Fitting a helical minibinder to shikimate kinase

How can a small helical protein cover exposed tryptophan rings while also satisfying the charges and backbone groups beside them? That is the problem posed by this site on shikimate kinase from Pseudokineococcus. Burying nonpolar surface generally pays, but polar groups that lose their water need new partners. Every complex here is modelled and every outcome predicted from those models, with nothing measured.

Target sequence: MVLWLTGAPGLAEEVADELWAVLPGARVVDPGPLDAVADAGASALAVLEGSPGWRGLLATASAELAAWRSERLVVPRPVLDERLWGVVEAGLLRAGLDGVLVALDADDEEVRTRVSAARVAVGPRLRELERHARARPWLHLRADVVVATSGLSALQVARAVAGRLGMDMGVR

Starting binder sequence: MSREEELRAVADRVVEEALREGDDSITNLQTKLEEAAAPVVAEGATKEEVAEVRRLILERVEERRR

In silico complex, binder last:
């Protein structure tokens, strides 16, 4: 099972860390930026499957651990473009992987607060904020799980994700 | 050594090794724990015990970042 985390800016990585802690068989893998895939048009699936990040994801999915078999992958790489998600979903299907799209949904006030607190370039941050806002309708339609994150810590969000998916968690 | 002390020792070792390399990313911590986990698994580690070790690792990393 591959839990693909998307949604509000800045949450996926924090939630993945907490999912790693609460799901004993979980492994975190980030295939890296998907810009080349997004820009590849008709070649997008081939570009995805040829990328080192994707091959690393597949290697992690098939690896046996000294401790126990990998049961779940957690991928903290937000996908906010519906066409791009279609390519990723096709890649997962071709690899025989069970992909679960998890949308981490923050309300407008929390998203605005995060943007206002950012100390890096405003332009790239505003574009990400706009992409998130544009993506929310299709994420609510297409995601397997939508978790409202307002007022929750990353740990609380991770527990909500695990609970919605009926996953066994370890003791805290 | 108590079970709790064993779990702390594993977590401490993982964090120390990762910080020695200058890489406290979750993927490196994950790799270090997988390498260190063989004794704990051989002793019949439970899911709860593995989650506790992972929690201890994250706690220690956060403390070191302060």
């Amino acid at each position: 099972m591959v839990l693909w985390l998307t949604g509000a800016p800045g949450l996926a990585e924090e939630v993945a860390d907490e999912l790693w802690a609460v799901l004993p068989g979980a492994r975190v893998v980030d295939p890296g930026p998907l810009d080349a895939v997004a820009d590849a048009g008709a070649s997008a699936l081939a570009v995805l499957e040829g990328s080192p990040g994707w091959r690393g994801l597949l290697a992690t999915a098939s690896a046996e651990l000294a401790a126990w078999r990998s049961e779940r992958l957690v991928v903290p790489r937000p996908v906010l473009d519906e066409r791009l998600w279609g390519v990723v979903e096709a890649g997962l299907l071709r690899a025989g992987l069970d992909g679960v799209l998890v949308a981490l949904d923050a309300d407008d006030e929390e998203v605005r607060t995060r943007v206002s607190a950012a100390r890096v370039a405003v332009g790239p941050r505003l574009r990400e904020l706009e992409r998130h806002a544009r993506a929310r309708p299709w994420l609510h339609l297409r995601a397997d799980v939508v978790v409202a994150t307002s007022g929750l810590s990353a740990l609380q969000v991770a527990r909500a994700v695990a609970g919605r998916l009926g996953m066994d968690m370890g003791v805290r | 050594m108590s079970r709790e002390e064993e779990l702390r020792a594993v977590a401490d070792r993982v964090v120390e090794e990762a910080l020695r390399e200058g890489d406290d990313s979750i993927t490196n911590l994950q790799t270090k724990l997988e390498e260190a986990a063989a004794p704990v698994v051989a002793e019949g580690a439970t899911k709860e015990e593995v989650a506790e070790v992972r929690r201890l690792i994250l706690e220690r990393v956060e403390e070191r970042r302060r």

The target presents Trp20 on a helix, Arg27 and Val28 on a strand, and Pro24 and Trp68 in loops. The binder meets them with helices 2 and 3. Each step alters the parent, meaning the best design so far, and all substitutions are in the binder.

1. Thr31, on helix 2, has no stable target contact. Arg54, on helix 3, lies against target Trp20 and Ala21 and hydrogen-bonds to the backbone of Trp20, Leu23, Pro24 and Ala26. Is T31D with R54A likely to make the binder stickier toward the target? Prediction: Yes, likely stickier, and both are carried forward. Asp31 forms a salt bridge with target Arg27, while Ala54 still touches Trp20 and Ala21 without the hydrogen bonds. Elsewhere, binder Leu29, Gln30 and Glu48 gain packing against target Trp20, Val28 and Pro24, respectively. Binder Gln30 loses its hydrogen bond to Trp20, and binder Ala51 leaves target Gly170. Removing the long arginine may let the helices settle differently, but this step cannot separate the substitutions.

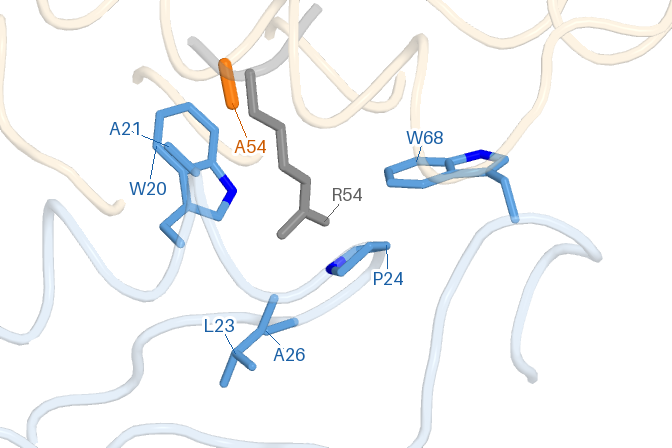
R54A beside target Trp20, Ala21, Leu23, Pro24 and Ala26, with the old side chain gray, the new one orange and target residues blue. Dashes in these pictures mark polar contacts in a single prediction; a bond that most other predictions lack is treated as absent in the text.

2. Val41, on helix 2, rests against target Trp68. What is the expected effect of V41W on binding? Prediction: Expected to diminish binding greatly, so the parent stays. The model cannot place the variant with confidence. An indole is much larger than valine's side chain and may not fit beside the target's own ring.

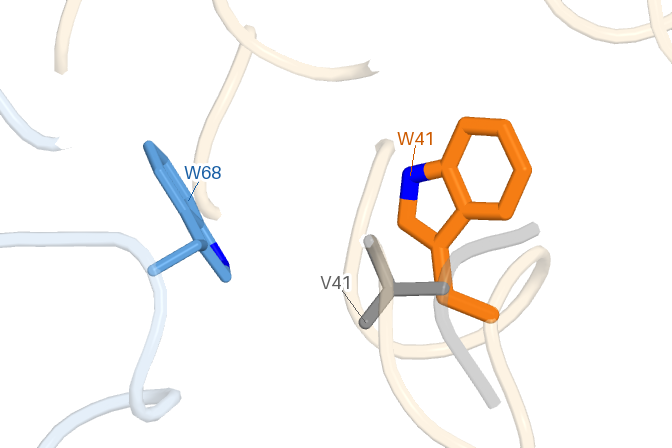
V41W beside target Trp68.

3. Val50 also touches target Trp68, from helix 3. Does V50A weaken the interaction between binder and target? Prediction: Yes, it sharply weakens the modelled interaction, and Val50 stays. No reliable binding arrangement emerges. Trimming valine to a methyl group probably leaves the tryptophan less well covered.

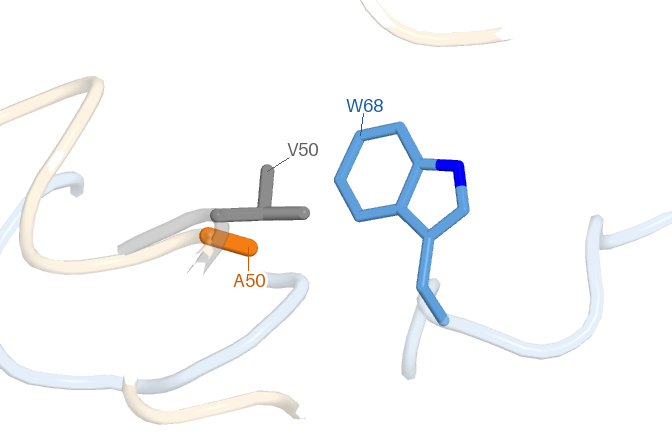
V50A near target Trp68, with the variant overlaid on the parent's pose.

4. On helix 3, Lys47 touches target Pro24 and Trp68, and Glu48 touches Pro24. Does K47R with E48Q leave binding unchanged? Prediction: No, computed binding goes far down, and neither is kept. The variant's position is uncertain, so contacts cannot explain the loss. Both changes look conservative, yet one broadens a charged tip and the other removes a charge.

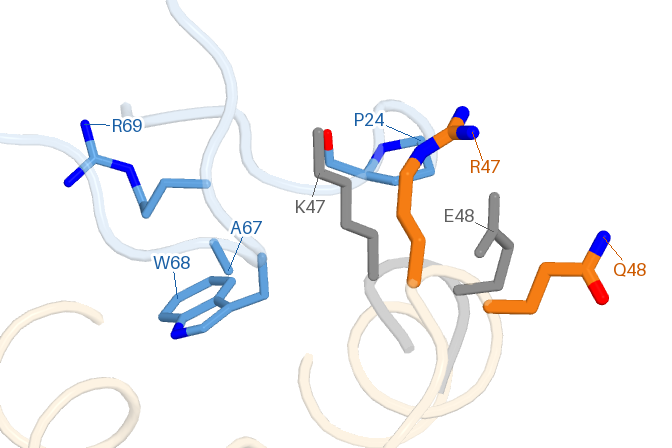
K47R and E48Q overlaid on the parent's pose, near target Pro24, Ala67, Trp68 and Arg69.

5. Gln30, on helix 2, contacts target Trp20, Arg27 and Val28 and hydrogen-bonds to the Val28 backbone. Binder Ala54 sits against target Trp20 and Ala21. Is Q30V with A54T likely to make the binder stickier? Prediction: No, likely far less sticky, and the parent stands. The model finds no convincing fit. Valine's side chain cannot hydrogen-bond, and both new residues branch at the beta carbon, which helices tend to disfavor. Either could be responsible.

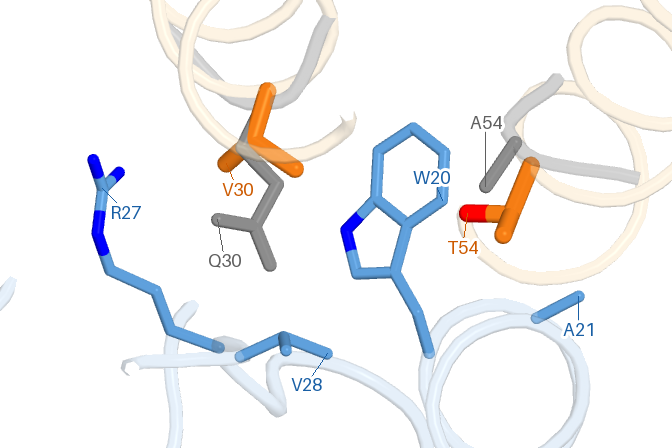
Q30V and A54T overlaid on the parent's pose, with target Trp20, Ala21, Arg27 and Val28.

6. Val53, on helix 3, makes no lasting contact with the target. What effect on binding is expected from V53A? Prediction: Expected to enhance binding, and the variant becomes the parent. Ala53 makes no lasting contact either, so the interface offers no direct explanation. Alanine may steady the helix or ease packing within the binder.

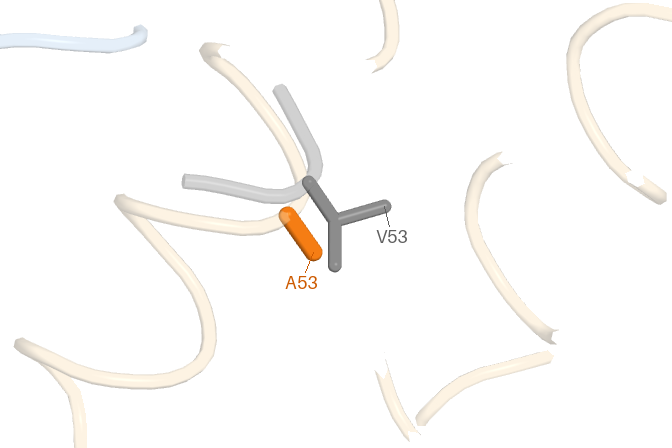
V53A, with no target residue near enough to draw.

7. Ile26, on helix 2, nestles against target Asp17, Trp20 and Val28. Does I26Y weaken the interaction? Prediction: Yes, the predicted interaction is much weaker, so Ile26 remains. The variant has no dependable placement. This spot between the target's helix and strand may suit a compact aliphatic group better than a long, flat phenol.

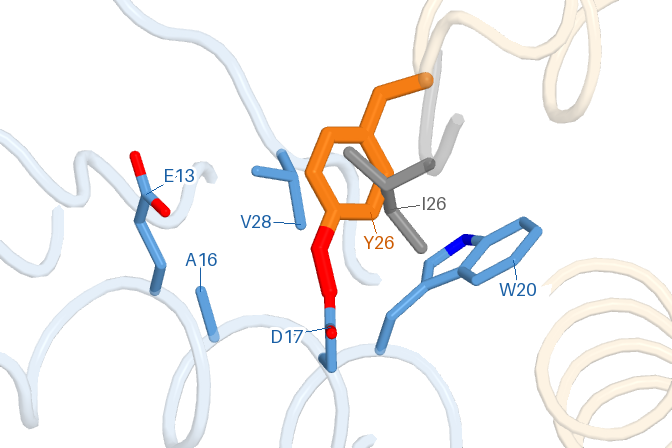
I26Y among target Glu13, Ala16, Asp17, Trp20 and Val28.

8. On helix 3, Ala54 meets target Trp20 and Ala21, while Arg55 only grazes Ala21. Does A54V with R55L leave binding unchanged? Prediction: No, modelled binding falls steeply, and both are discarded. No well-defined complex results. Valine may fit awkwardly against Trp20, or losing the charge at binder position 55 may matter.

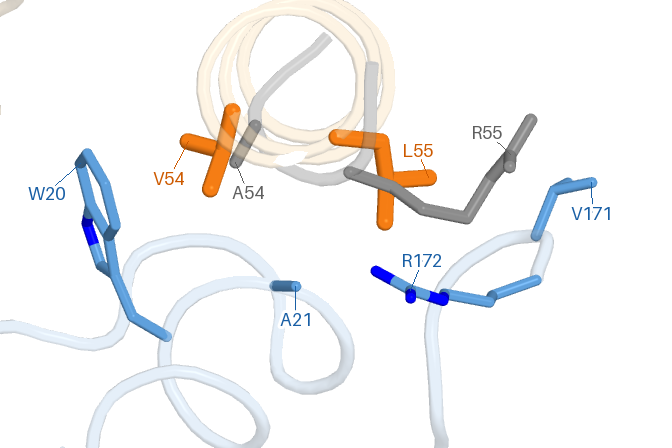
A54V and R55L near target Trp20, Ala21, Val171 and Arg172.

9. Thr27, on binder helix 2, has no consistent target partner. Is T27Y likely to make the binder stickier? Prediction: Yes, likely stickier, and it joins the parent. Tyr27 lies against target Val28, Val29 and Asp30. The ring probably helps by reaching strand surface that threonine is too short to cover.

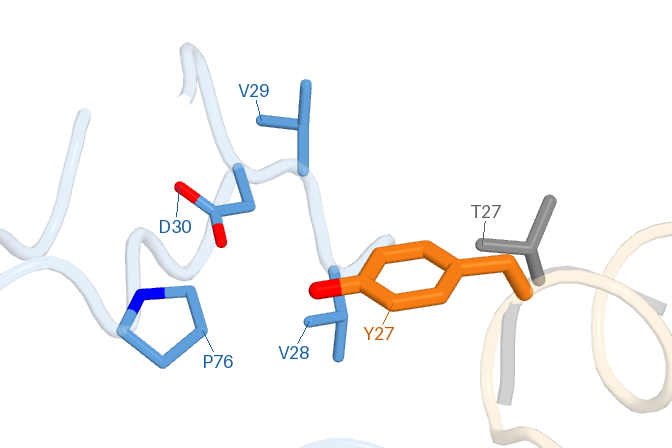
T27Y with target Val28, Val29, Asp30 and Pro76.

10. Binder Asp31 forms a salt bridge with target Arg27. What is the expected effect of reverting it with D31T? Prediction: Expected to have essentially no effect, and the parent keeps Asp31. Thr31 has no stable contact, binder Glu34 gains contact with target Leu65, and binder Gln30 loses its packing against target Val28. The bridge seems to add little, perhaps because water competes for both charges. This points to R54A as the likelier source of the gain in step 1, although the parent has since changed.

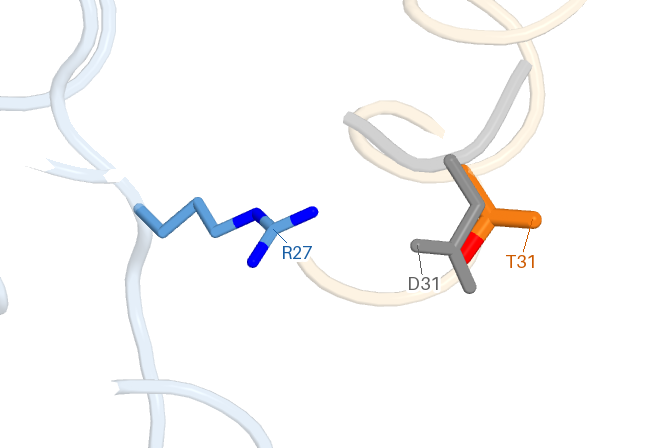
D31T beside target Arg27.

11. Binder Gln30 sits among target Trp20, Arg27 and Val28, hydrogen-bonded to the Val28 backbone. Does Q30R weaken the interaction? Prediction: Yes, it severely weakens the computed interaction, and Gln30 stays. The model settles on no trustworthy arrangement. Arginine probably cannot reproduce the amide's fit against the strand, and it would bring positive charge close to target Arg27.

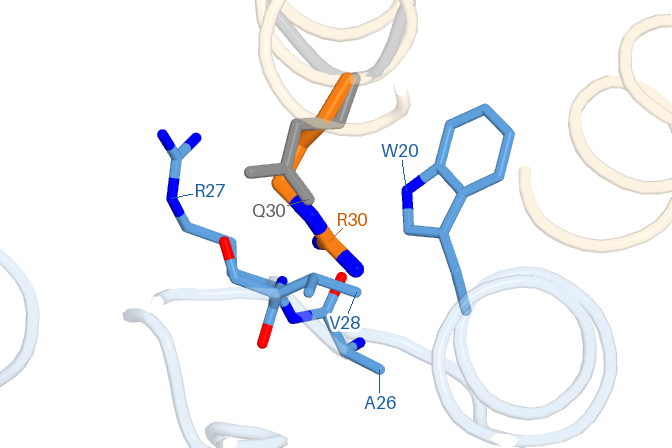
Q30R overlaid on the parent's pose, with target Trp20, Ala26, Arg27 and Val28.

12. Leu29, on helix 2, leans on target Trp20, and Arg55, on helix 3, just brushes target Ala21 and Arg172. Does L29V with R55F leave binding unchanged? Prediction: No, predicted binding drops a long way, and the parent is retained. How this variant would bind is unclear. Valine may fall short of Trp20, or phenylalanine may disturb the edge of the interface.

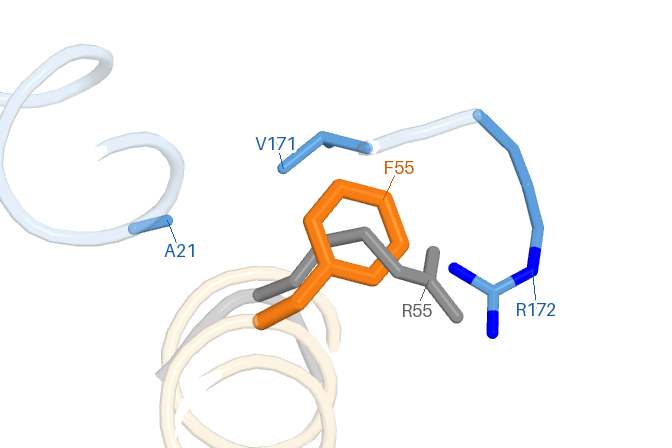
R55F overlaid on the parent's pose, near target Ala21, Val171 and Arg172.

13. Val50 still touches target Trp68, in a parent that now includes Ala53 and Tyr27. Is V50A likely to make this binder stickier? Prediction: No, likely less sticky, so Val50 remains. This time Ala50 keeps contact with Trp68, presumably over less surface than valine. The loss is milder than in step 3, suggesting that the intervening substitutions cushion it.

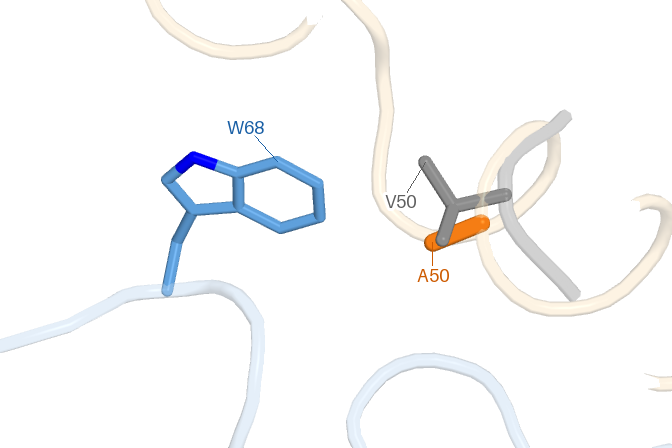
V50A beside target Trp68.

14. Binder Tyr27 covers target Val28, Val29 and Asp30, and binder Ala54 abuts target Trp20 and Ala21. What is the expected effect of Y27V with A54Y? Prediction: Expected to diminish binding greatly, and neither is adopted. The binder cannot be reliably positioned. Valine, like threonine, may be too short at position 27, while a rigid ring at 54 may collide with the target helix.

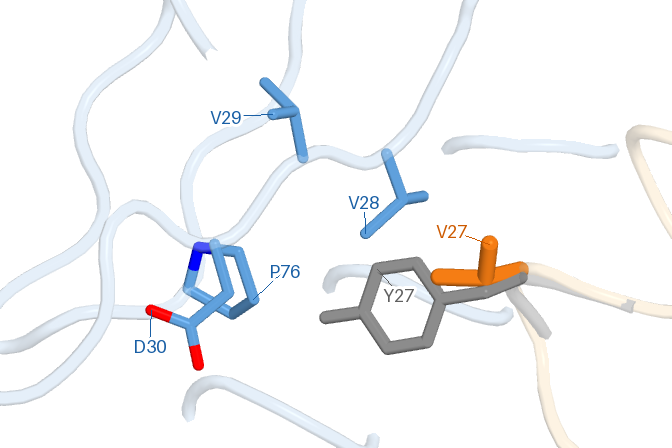
Y27V overlaid on the parent's pose, with target Val28, Val29, Asp30 and Pro76.

15. Ala51, on helix 3, makes only glancing contact with target Ala21 and Pro24. Does A51I weaken the interaction? Prediction: Yes, the modelled interaction is far weaker, and Ala51 stays. No credible fit appears. Light contact need not mean spare room, and isoleucine may wedge the surfaces apart.

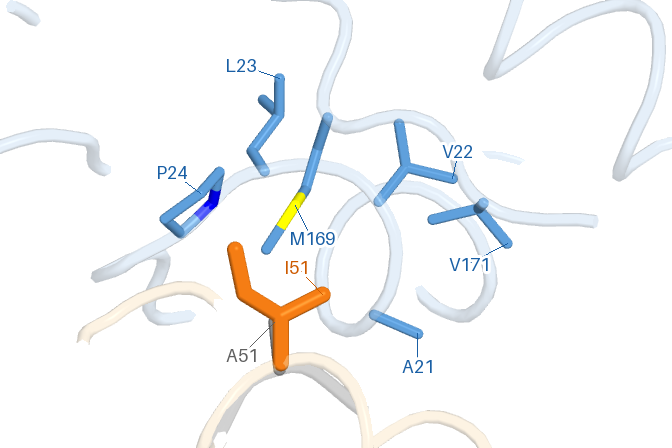
A51I overlaid on the parent's pose, near target Ala21, Pro24, Met169 and Val171.

16. Binder Gln30 engages target Trp20, Arg27 and Val28, while Glu52, on helix 3, scarcely reaches target Arg172. Does Q30R with E52V leave binding unchanged? Prediction: No, computed binding goes down sharply, and the parent stands. The complex is poorly defined. Q30R alone does similar damage in step 11, so E52V offers no evident rescue, and its own effect is unknown.

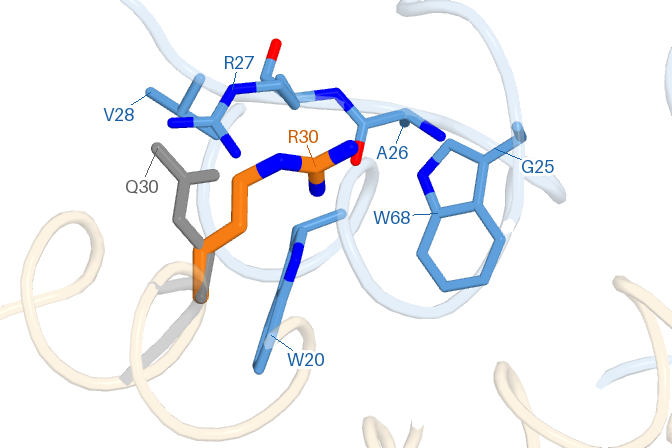
Q30R overlaid on the parent's pose, near target Trp20, Arg27, Val28 and Trp68.

17. Binder Lys47 lies along target Pro24 and Trp68 and, in this parent, forms a salt bridge with target Glu71. Is K47Y likely to make the binder stickier? Prediction: No, likely much less sticky, so Lys47 is kept. Tyr47 still touches Pro24 and Trp68 and adds a hydrogen bond to the Trp68 backbone, but the salt bridge disappears. Lysine's slender shape may matter along with its charge, since the arginine variant in step 4 also fares badly, albeit with a second substitution.

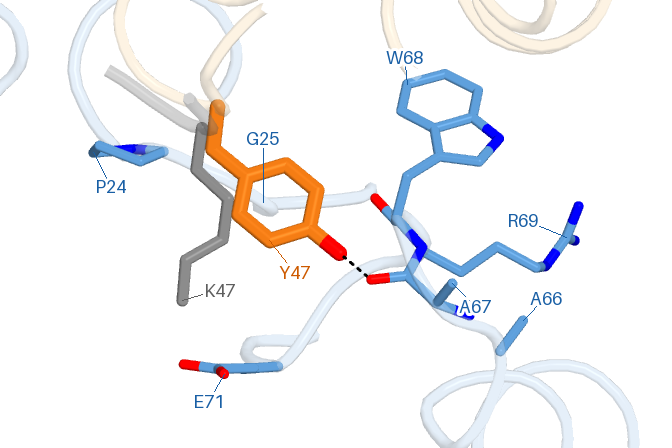
K47Y with target Pro24, Trp68 and Glu71 and their neighbors.

18. Leu33, on helix 2, presses against target Trp20. What is the expected effect of L33V? Prediction: Expected to diminish binding, and Leu33 stays. Val33 still reaches Trp20, and binder Glu52 picks up contact with target Val171. The shorter, beta-branched valine probably fits the ring less snugly and supports the helix less well.

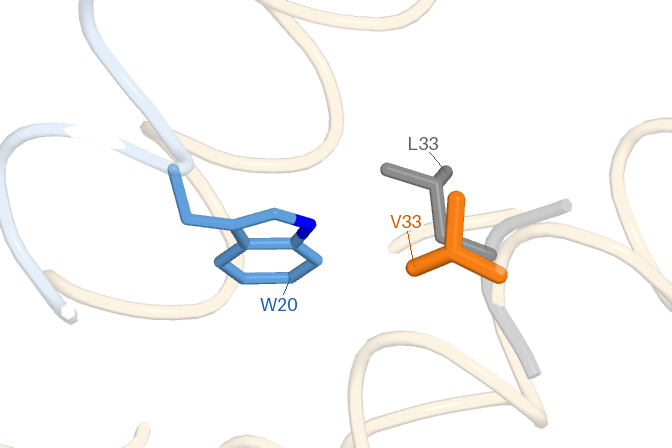
L33V beside target Trp20.

The best design overall is the parent from step 9, carrying T27Y, T31D, V53A and R54A. It is predicted to bind far better than the starting design, and its interface is modelled with confidence.

Final binder sequence: MSREEELRAVADRVVEEALREGDDSIYNLQDKLEEAAAPVVAEGATKEEVAEAARLILERVEERRR

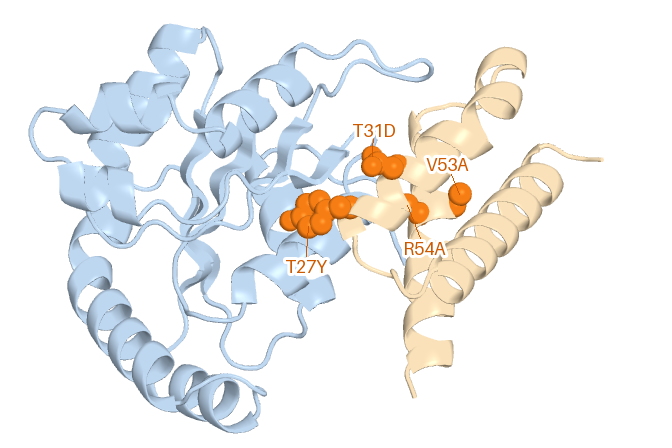
The final complex, with the target pale blue, the binder pale orange and side chains that differ from the start shown as orange spheres.

The predictions favor a close nonpolar fit around target Trp20, supplied by binder Ile26, Leu29, Leu33, Ala54, Ile57 and Leu58, of which the last two are untested. Along the target strand, they favor glutamine at binder position 30 for its backbone hydrogen bond and tyrosine at 27 for its reach. Binder Asp31 and Glu34 pair with target Arg27, although Asp31 appears dispensable. At target Trp68, the preference is for valines at binder positions 41 and 50, with a lysine at 47 that also reaches target Glu71. Alanine is favored at binder positions 51 and 53, and probably at 54, which changes only alongside other positions.

The same predictions argue against extra bulk at binder positions 26, 41 and 51, shorter side chains at 33 and 50, arginine at 30 and tyrosine at 47. They favor preserving the fit around both target tryptophans and adding surface where the strand leaves room for it.